# Designing a minibinder for a putative pterin-4-alpha-carbinolamine dehydratase

The target is a putative bacterial pterin-4-alpha-carbinolamine dehydratase.

Target sequence: MKFTIEEIKDRLKRLEGWAYDEQGDRIWREFKFKNFREAMAFVLKVAFESEKVDHHPDILIEYNRVKIYLRTHSLNGVTEKDFNLAEKIEGIFGAG

Starting binder: DFNMKFTKKELKDMYKALSRIVKRNEEKYGKGSKSVKTLREILDIVADYFEEEFDEDFFEELQ

Backbone model:
């Protein structure tokens, strides 16, 4: 269920903008918005999707910048759930 | 767009999800971190929006 580093890097080839953080064993992306209001709306939509699929990212927000970090804590690594949620988050960002 | 209307269930779900994220961030970065403070402000906005839109006590509805 937990992906190897090679599997993560291979899957990241199809997920532009996302990177692998080896120290934290997680995938992540920074999203930049025009203003705080748009960053806040994005965070809320991500939170809603996270509750829907019962899988929650770490979210760091600084004004108009939002960093999303994904890993599966129960398995202490990156899994298919992380990539599935990353794709949904990309849809949220592209829609808005 | 935050101006979009949300149902009571959607607002409750967003609040619950964001609360879990805040709790995790507090454990990693401390309650005083800038990101945690910002996320808690967003939680307050969601609760205020609910109470203004529905004229009901948000936290009673969460119980």
């Amino acid at each position: 269920m937990k992906f190897t580093i090679e599997e993560i890097k291979d899957r990241l080839k199809r997920l532009e903008g996302w990177a692998y953080d080896e120290q934290g064993d997680r995938i992540w992306r920074e999203f930049k918005f025009k203003n705080f209001r748009e960053a806040m709306a994005f965070v809320l939509k991500v939170a809603f999707e996270s509750e829907k699929v019962d899988h929650h990212p770490d979210i760091l927000i600084e004004y108009n910048r939002v960093k999303i970090y994904l890993r599966t804590h129960s398995l202490n690594g990156v899994t298919e759930k992380d990539f599935n949620l990353a794709e949904k988050i990309e849809g949220i960002f592209g829609a808005g | 767009d935050f101006n979009m209307k949300f149902t009571k269930k959607e607002l409750k779900d967003m609040y619950k999800a964001l609360s879990r994220i805040v709790k995790r961030n507090e454990e990693k970065y401390g309650k005083g971190s800038k990101s945690v403070k910002t996320l808690r402000e967003i939680l307050d906005i969601v609760a205020d929006y609910f109470e203004e839109e529905f004229d009901e006590d948000f936290f009673e509805e969460l119980q």

Every structure and binding effect described here is a computed prediction, and none has been measured.

Round 1. What happens when the binder takes K28E, S35D and I42L? Its Lys28 forms a salt bridge with target Asp58, Ser35 hydrogen-bonds to the target backbone at Ile59 and Ile61, and Ile42 rests against target Phe36, Met40 and Leu44. Prediction: A loss, so the starting design stays. The variant has no reliable bound position. One possible cause is that Glu28 and Asp35 bring negative charge near the target's acidic Asp58.

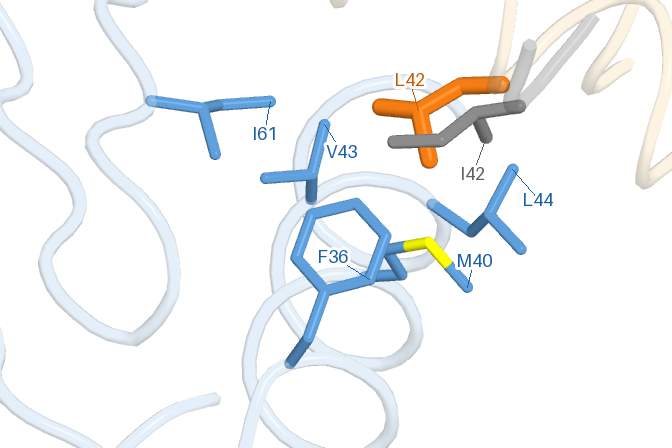
I42L, with the old side chain in gray, the new one in orange, and target Phe36, Met40, Val43, Leu44 and Ile61 in blue. These views use one predicted model apiece and draw its polar contacts as dashes; a bond that most other predictions lack is treated as absent in the text.

Round 2. How does the starting design respond to R24H, K34P and S35P? Binder Arg24 pairs with target Asp58 and hydrogen-bonds to His73, Lys34 bonds to target Tyr63, and Ser35 holds the target backbone. Prediction: The mutations are expected to be harmful and are dropped. No dependable complex emerges. Proline may distort the binder's second helix, and histidine lacks arginine's reach and steady positive charge.

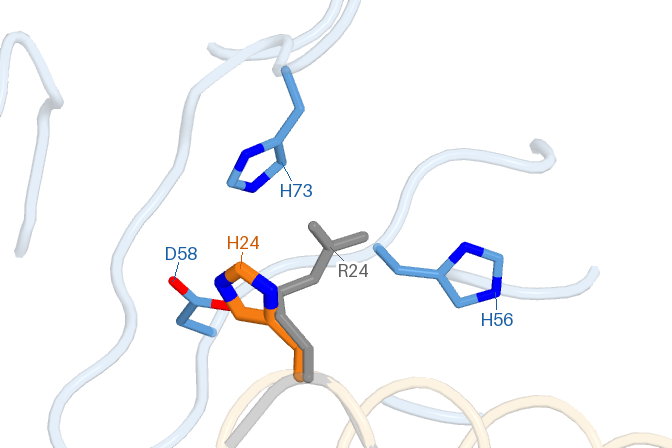
R24H, laid onto the earlier design's pose, with target His56, Asp58 and His73.

Round 3. What does M14A do on its own? Met14, in the binder's first helix, lies against target Leu44 and Phe48. Prediction: A large gain, making this the best design so far. Ala14 still touches target Phe48, while binder Phe6 now meets target Leu44 and binder Leu18 reaches target Val43 and Ala47. The smaller side chain probably lets its neighbors settle onto this hydrophobic target helix.

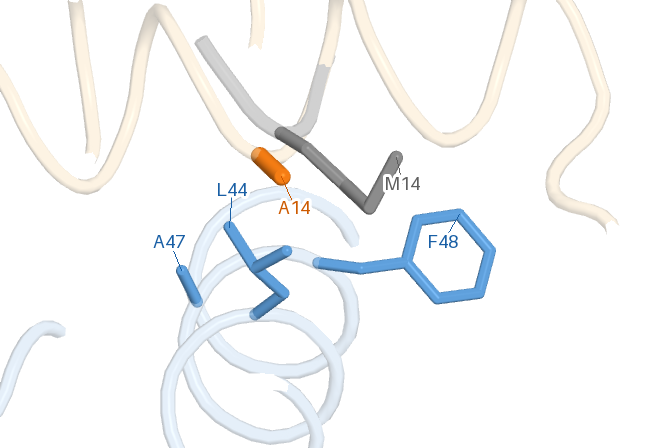
M14A beside target Leu44, Ala47 and Phe48.

Round 4. With Ala14 in place, what comes of F6M, D13T and R20K? Binder Phe6, in a loop, touches target Leu44 and Lys45. Binder Asp13 meets target Phe48 and Glu51, and Arg20 pairs with target Asp54 beside His56. Prediction: The set is expected to be helpful, and all three mutations carry forward. Met6 only grazes the target, Thr13 keeps the same partners, and Lys20 forms its salt bridge with target Glu51. Removing an acid near Glu51 and offering it a positive partner could explain the gain, though no single mutation can take the credit.

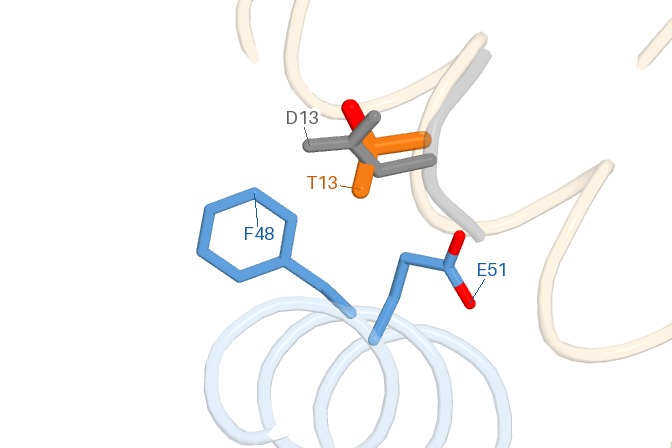
D13T with target Phe48 and Glu51.

Round 5. What if the binder gets T13D, A14S and I42V? Thr13 touches target Phe48 and Glu51, Ala14 now sits against target Leu44 and Phe48, and Ile42 spans target Phe36, Met40 and Leu44. Prediction: A large loss against the round 4 design. Asp13 loses target Glu51, Ser14 trades its packing for a hydrogen bond to the backbone of target Leu44, and Val42 misses target Phe36. Charge repulsion and thinner hydrophobic packing may both contribute.

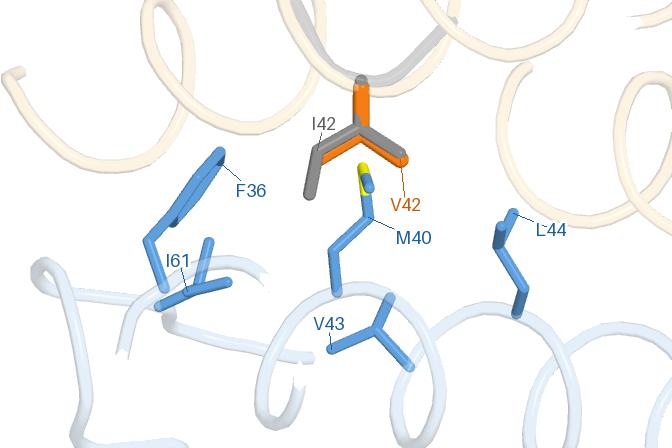
I42V among target Phe36, Met40, Val43, Leu44 and Ile61.

Round 6. How do E10P, S35G and I42L fare? Binder Glu10 leans on target Phe48, Ser35 touches target Leu60 and bonds to the backbone of Ile61, and Ile42 occupies the patch around target Met40. Prediction: Very harmful, with no trustworthy placement on the target. Proline and glycine both tend to destabilize helices, but their effects cannot be separated from that of Leu42 here.

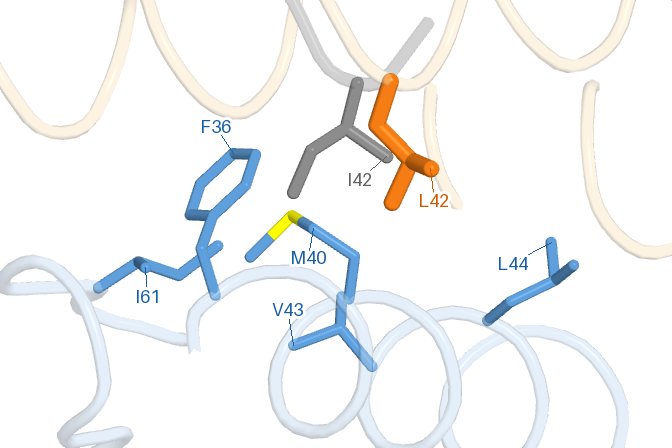
I42L with target Phe36, Met40, Val43, Leu44 and Ile61.

Round 7. What follows when M6F, A14M and K20R restore three starting residues? Binder Met6 brushes target Leu44 and Phe48, Ala14 rests on both, and Lys20 pairs with target Glu51. Prediction: A large loss. Phe6 finds no lasting contact, Met14 touches only target Phe48, and Arg20 bridges to target Glu51 and Asp54. Binder Leu18 comes off target Val43, undoing a contact from round 3. Bulk at position 14 is a likely culprit, and the extra salt bridge does not rescue the design.

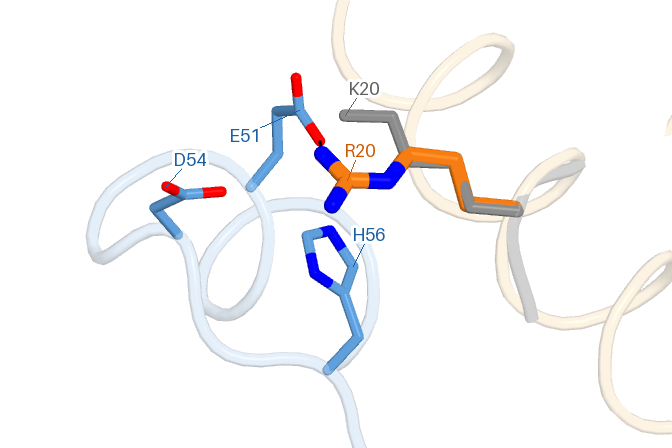
K20R near target Glu51, Asp54 and His56.

Round 8. What is the effect of D1S, K20A and V46I? Binder Asp1 skims target Arg37, Lys20 engages target Glu51 and His56, and Val46, in the second helix, touches target Leu44. Prediction: The trio is expected to be very harmful. Ile46 keeps target Leu44, but neither Ser1 nor Ala20 holds a steady contact, and binder Ile21 and Arg24 lose their packing against target His56 and His73, respectively. Removing the lysine and its salt bridge plausibly loosens this stretch of helix.

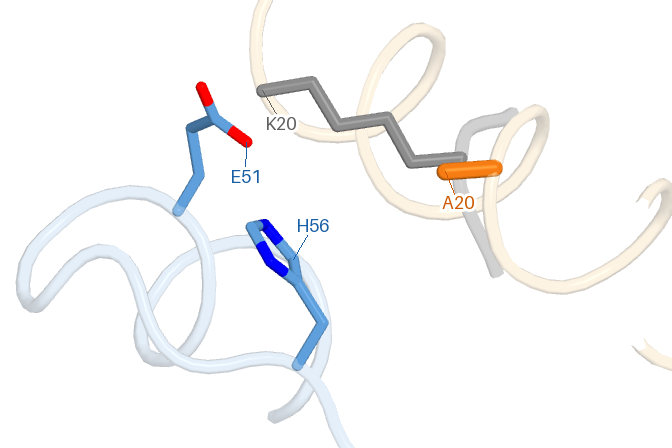
K20A with target Glu51 and His56.

Round 9. Where do E10K, R24K and I42L lead? Binder Glu10 touches target Phe48, and Ile42 covers the patch around target Met40. Arg24 pairs with target Asp58, lies against His56 and His73, and bonds to the target backbone at His56 and Pro57. Prediction: A large loss, with the bound arrangement left uncertain. Lysine keeps arginine's charge but may not reproduce its spread of hydrogen bonds, although either of the other mutations could be responsible.

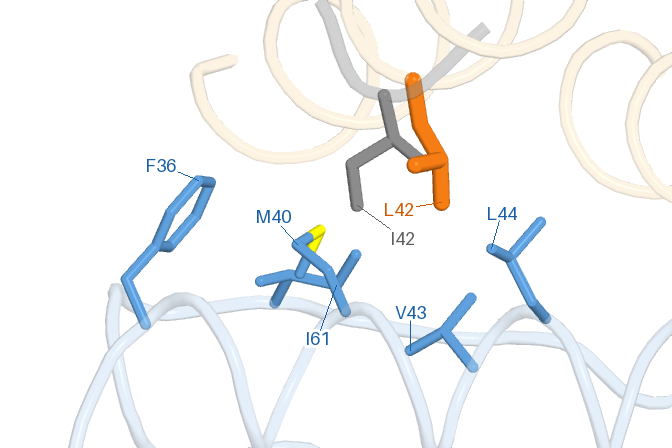
I42L facing target Phe36, Met40, Val43, Leu44 and Ile61.

Round 10. How does the first helix take A17I, L18P and R24Y? Binder Ala17 sits against target Ala47 and Glu51, Leu18 meets target Val43, and Arg24 engages the target from His56 to Asp58. Prediction: Strongly harmful, and no convincing binding mode appears. Proline could kink the helix, isoleucine could crowd a tight spot, and tyrosine cannot replace arginine's charge.

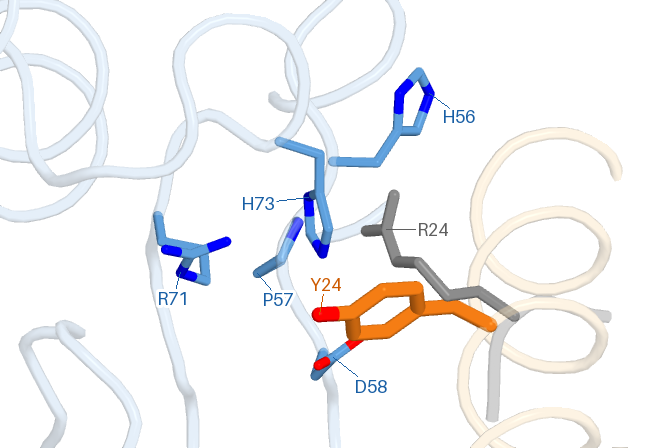
R24Y, laid onto the earlier design's pose, with target His56, Pro57, Asp58, Arg71 and His73.

Round 11. What about F2D, E10S and A14P? Phe2, in the binder's opening loop, rests on target Arg37 and Met40. Binder Glu10 and Ala14 share target Phe48, and Ala14 also meets target Leu44. Prediction: A large loss, leaving no reliable contacts to inspect. Swapping an aromatic ring for an acid may cost packing, and a proline within the helix would disrupt its backbone hydrogen bonds.

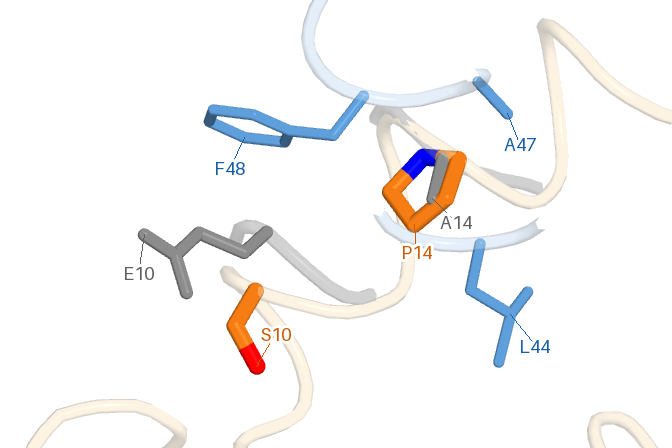
A14P and E10S beside target Leu44, Ala47 and Phe48.

Round 12. What do T13N, A14R and K28E bring? Binder Thr13 and Ala14 both touch target Phe48, while Lys28 pairs with target Asp58 close to the target's positive Arg26. Prediction: The combination is expected to be very harmful. The binder shifts, Asn13 loses target Glu51, and Glu28 hardly reaches target Asp58. Arg14 still contacts target Leu44 and Phe48, but binder Met4 and Glu10 lose their hold on those residues. Crowding at position 14 and the missing salt bridge are both plausible causes.

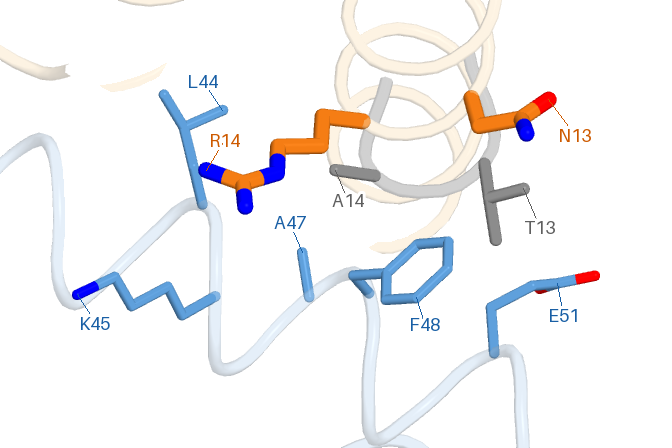
A14R and T13N with target Leu44, Lys45, Ala47, Phe48 and Glu51.

Round 13. What does I42L do alone? Binder Ile42 contacts target Phe36, Met40 and Leu44. Prediction: A large loss. Leu42 keeps target Met40 and picks up Val43, but gives up Phe36 and Leu44. The two side chains are the same size, so this patch appears to care about where the chain branches. The mutation may also have contributed to the predicted losses in rounds 1, 6 and 9.

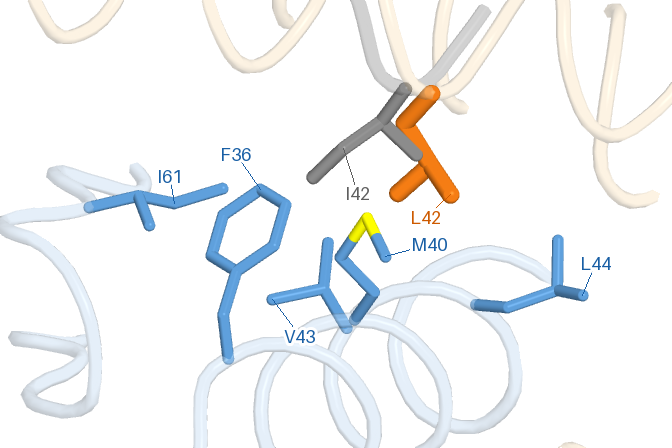
I42L amid target Phe36, Met40, Val43, Leu44 and Ile61.

Round 14. How do M4L, A17G and E61A compare with the round 4 design, still the best so far? Binder Met4, in the opening loop, touches target Ala41 and Leu44, and Ala17 meets target Ala47 and Glu51. Glu61, in the binder's third helix, has no lasting target contact. Prediction: A gain, and all three are kept. Leu4 holds target Leu44, while Gly17 makes only glancing contact. Binder Lys16 reaches target Glu51 and Ile21 reaches target Pro57, although Arg24 loses contacts, including its salt bridge to target Asp58. Glycine may let the helix sit closer, but its effect is not isolated.

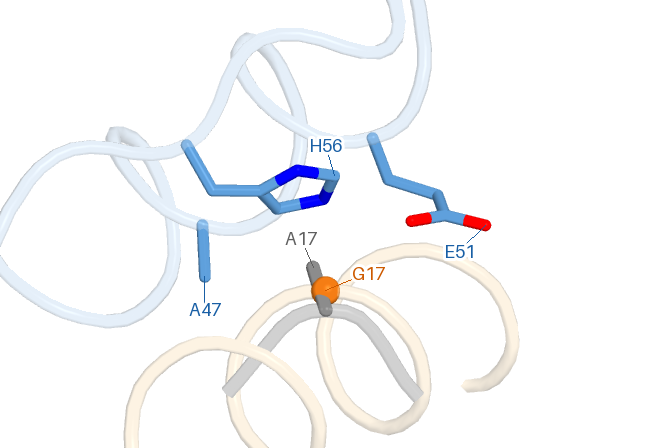
A17G near target Ala47, Glu51 and His56.

Round 15. What happens to this new design with I42V, V46L and L62V? Binder Ile42 spans target Phe36, Met40 and Leu44, Val46 touches target Leu44, and Leu62, in the third helix, makes no steady target contact. Prediction: Very harmful, so the set is dropped. Val42 and Leu46 keep the same partners, binder Arg24 regains target Asp58, and binder Ala14 loses target Leu44. These contacts do not explain so large a change.

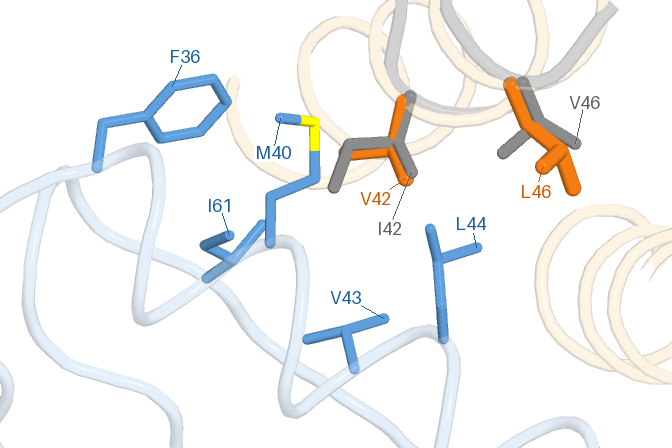
I42V and V46L with target Phe36, Met40, Val43, Leu44 and Ile61.

Round 16. And what does V46L do by itself? Binder Val46 rests on target Leu44. Prediction: Harmless, with essentially no change, so Val46 stays. Leu46 keeps that contact, binder Met6 gains target Phe48, and binder Ala14 loses target Leu44. This suggests that the predicted loss in round 15 comes from I42V, L62V or the mutations acting together.

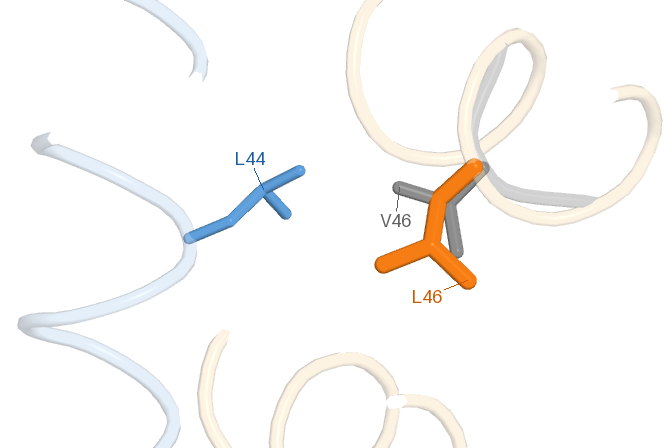
V46L beside target Leu44.

The best design overall comes from round 14 and carries M4L, F6M, D13T, M14A, A17G, R20K and E61A. It is a large predicted gain over the start, with a confidently modelled interface.

Final binder: DFNLKMTKKELKTAYKGLSKIVKRNEEKYGKGSKSVKTLREILDIVADYFEEEFDEDFFEALQ

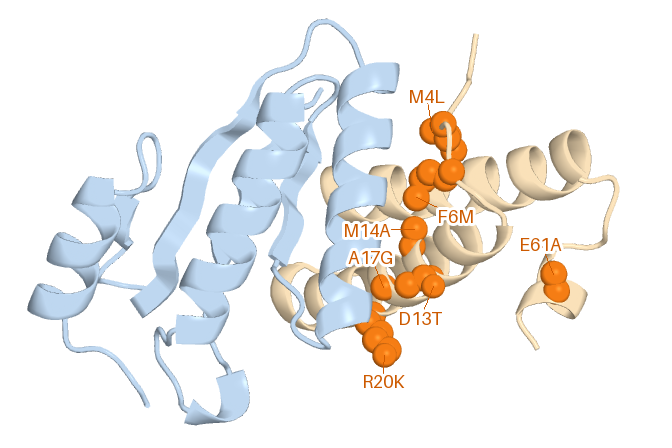
The final complex, with the target in pale blue, the binder in pale orange and the side chains that differ from the start as orange spheres.

The predictions favor a binder that fits closely over the target's hydrophobic helix, from Phe36 to Phe48. Binder position 14 does best with a small alanine, and position 42 with isoleucine. These are the firmest lessons, since single mutations support both. Binder Phe2, Leu4, Leu18, Ile21, Ile45 and Val46 add nonpolar contacts, and position 46 also accepts leucine.

Near the target's acidic Glu51 and Asp58, the favored design uses neutral threonine at 13, glycine at 17, and positive side chains at 20, 24 and 28. Binder Asn25 and Ser35 hydrogen-bond to the target's strand backbone at Ile59 and Ile61. These preferences are less certain, because they rest on grouped mutations or on contacts alone.

The predictions argue against bulk at position 14 and leucine at 42. More tentatively, they discourage valine at 42, acids at 13, 28 or 35, removing the charge at 20, and prolines in the two helices that face the target.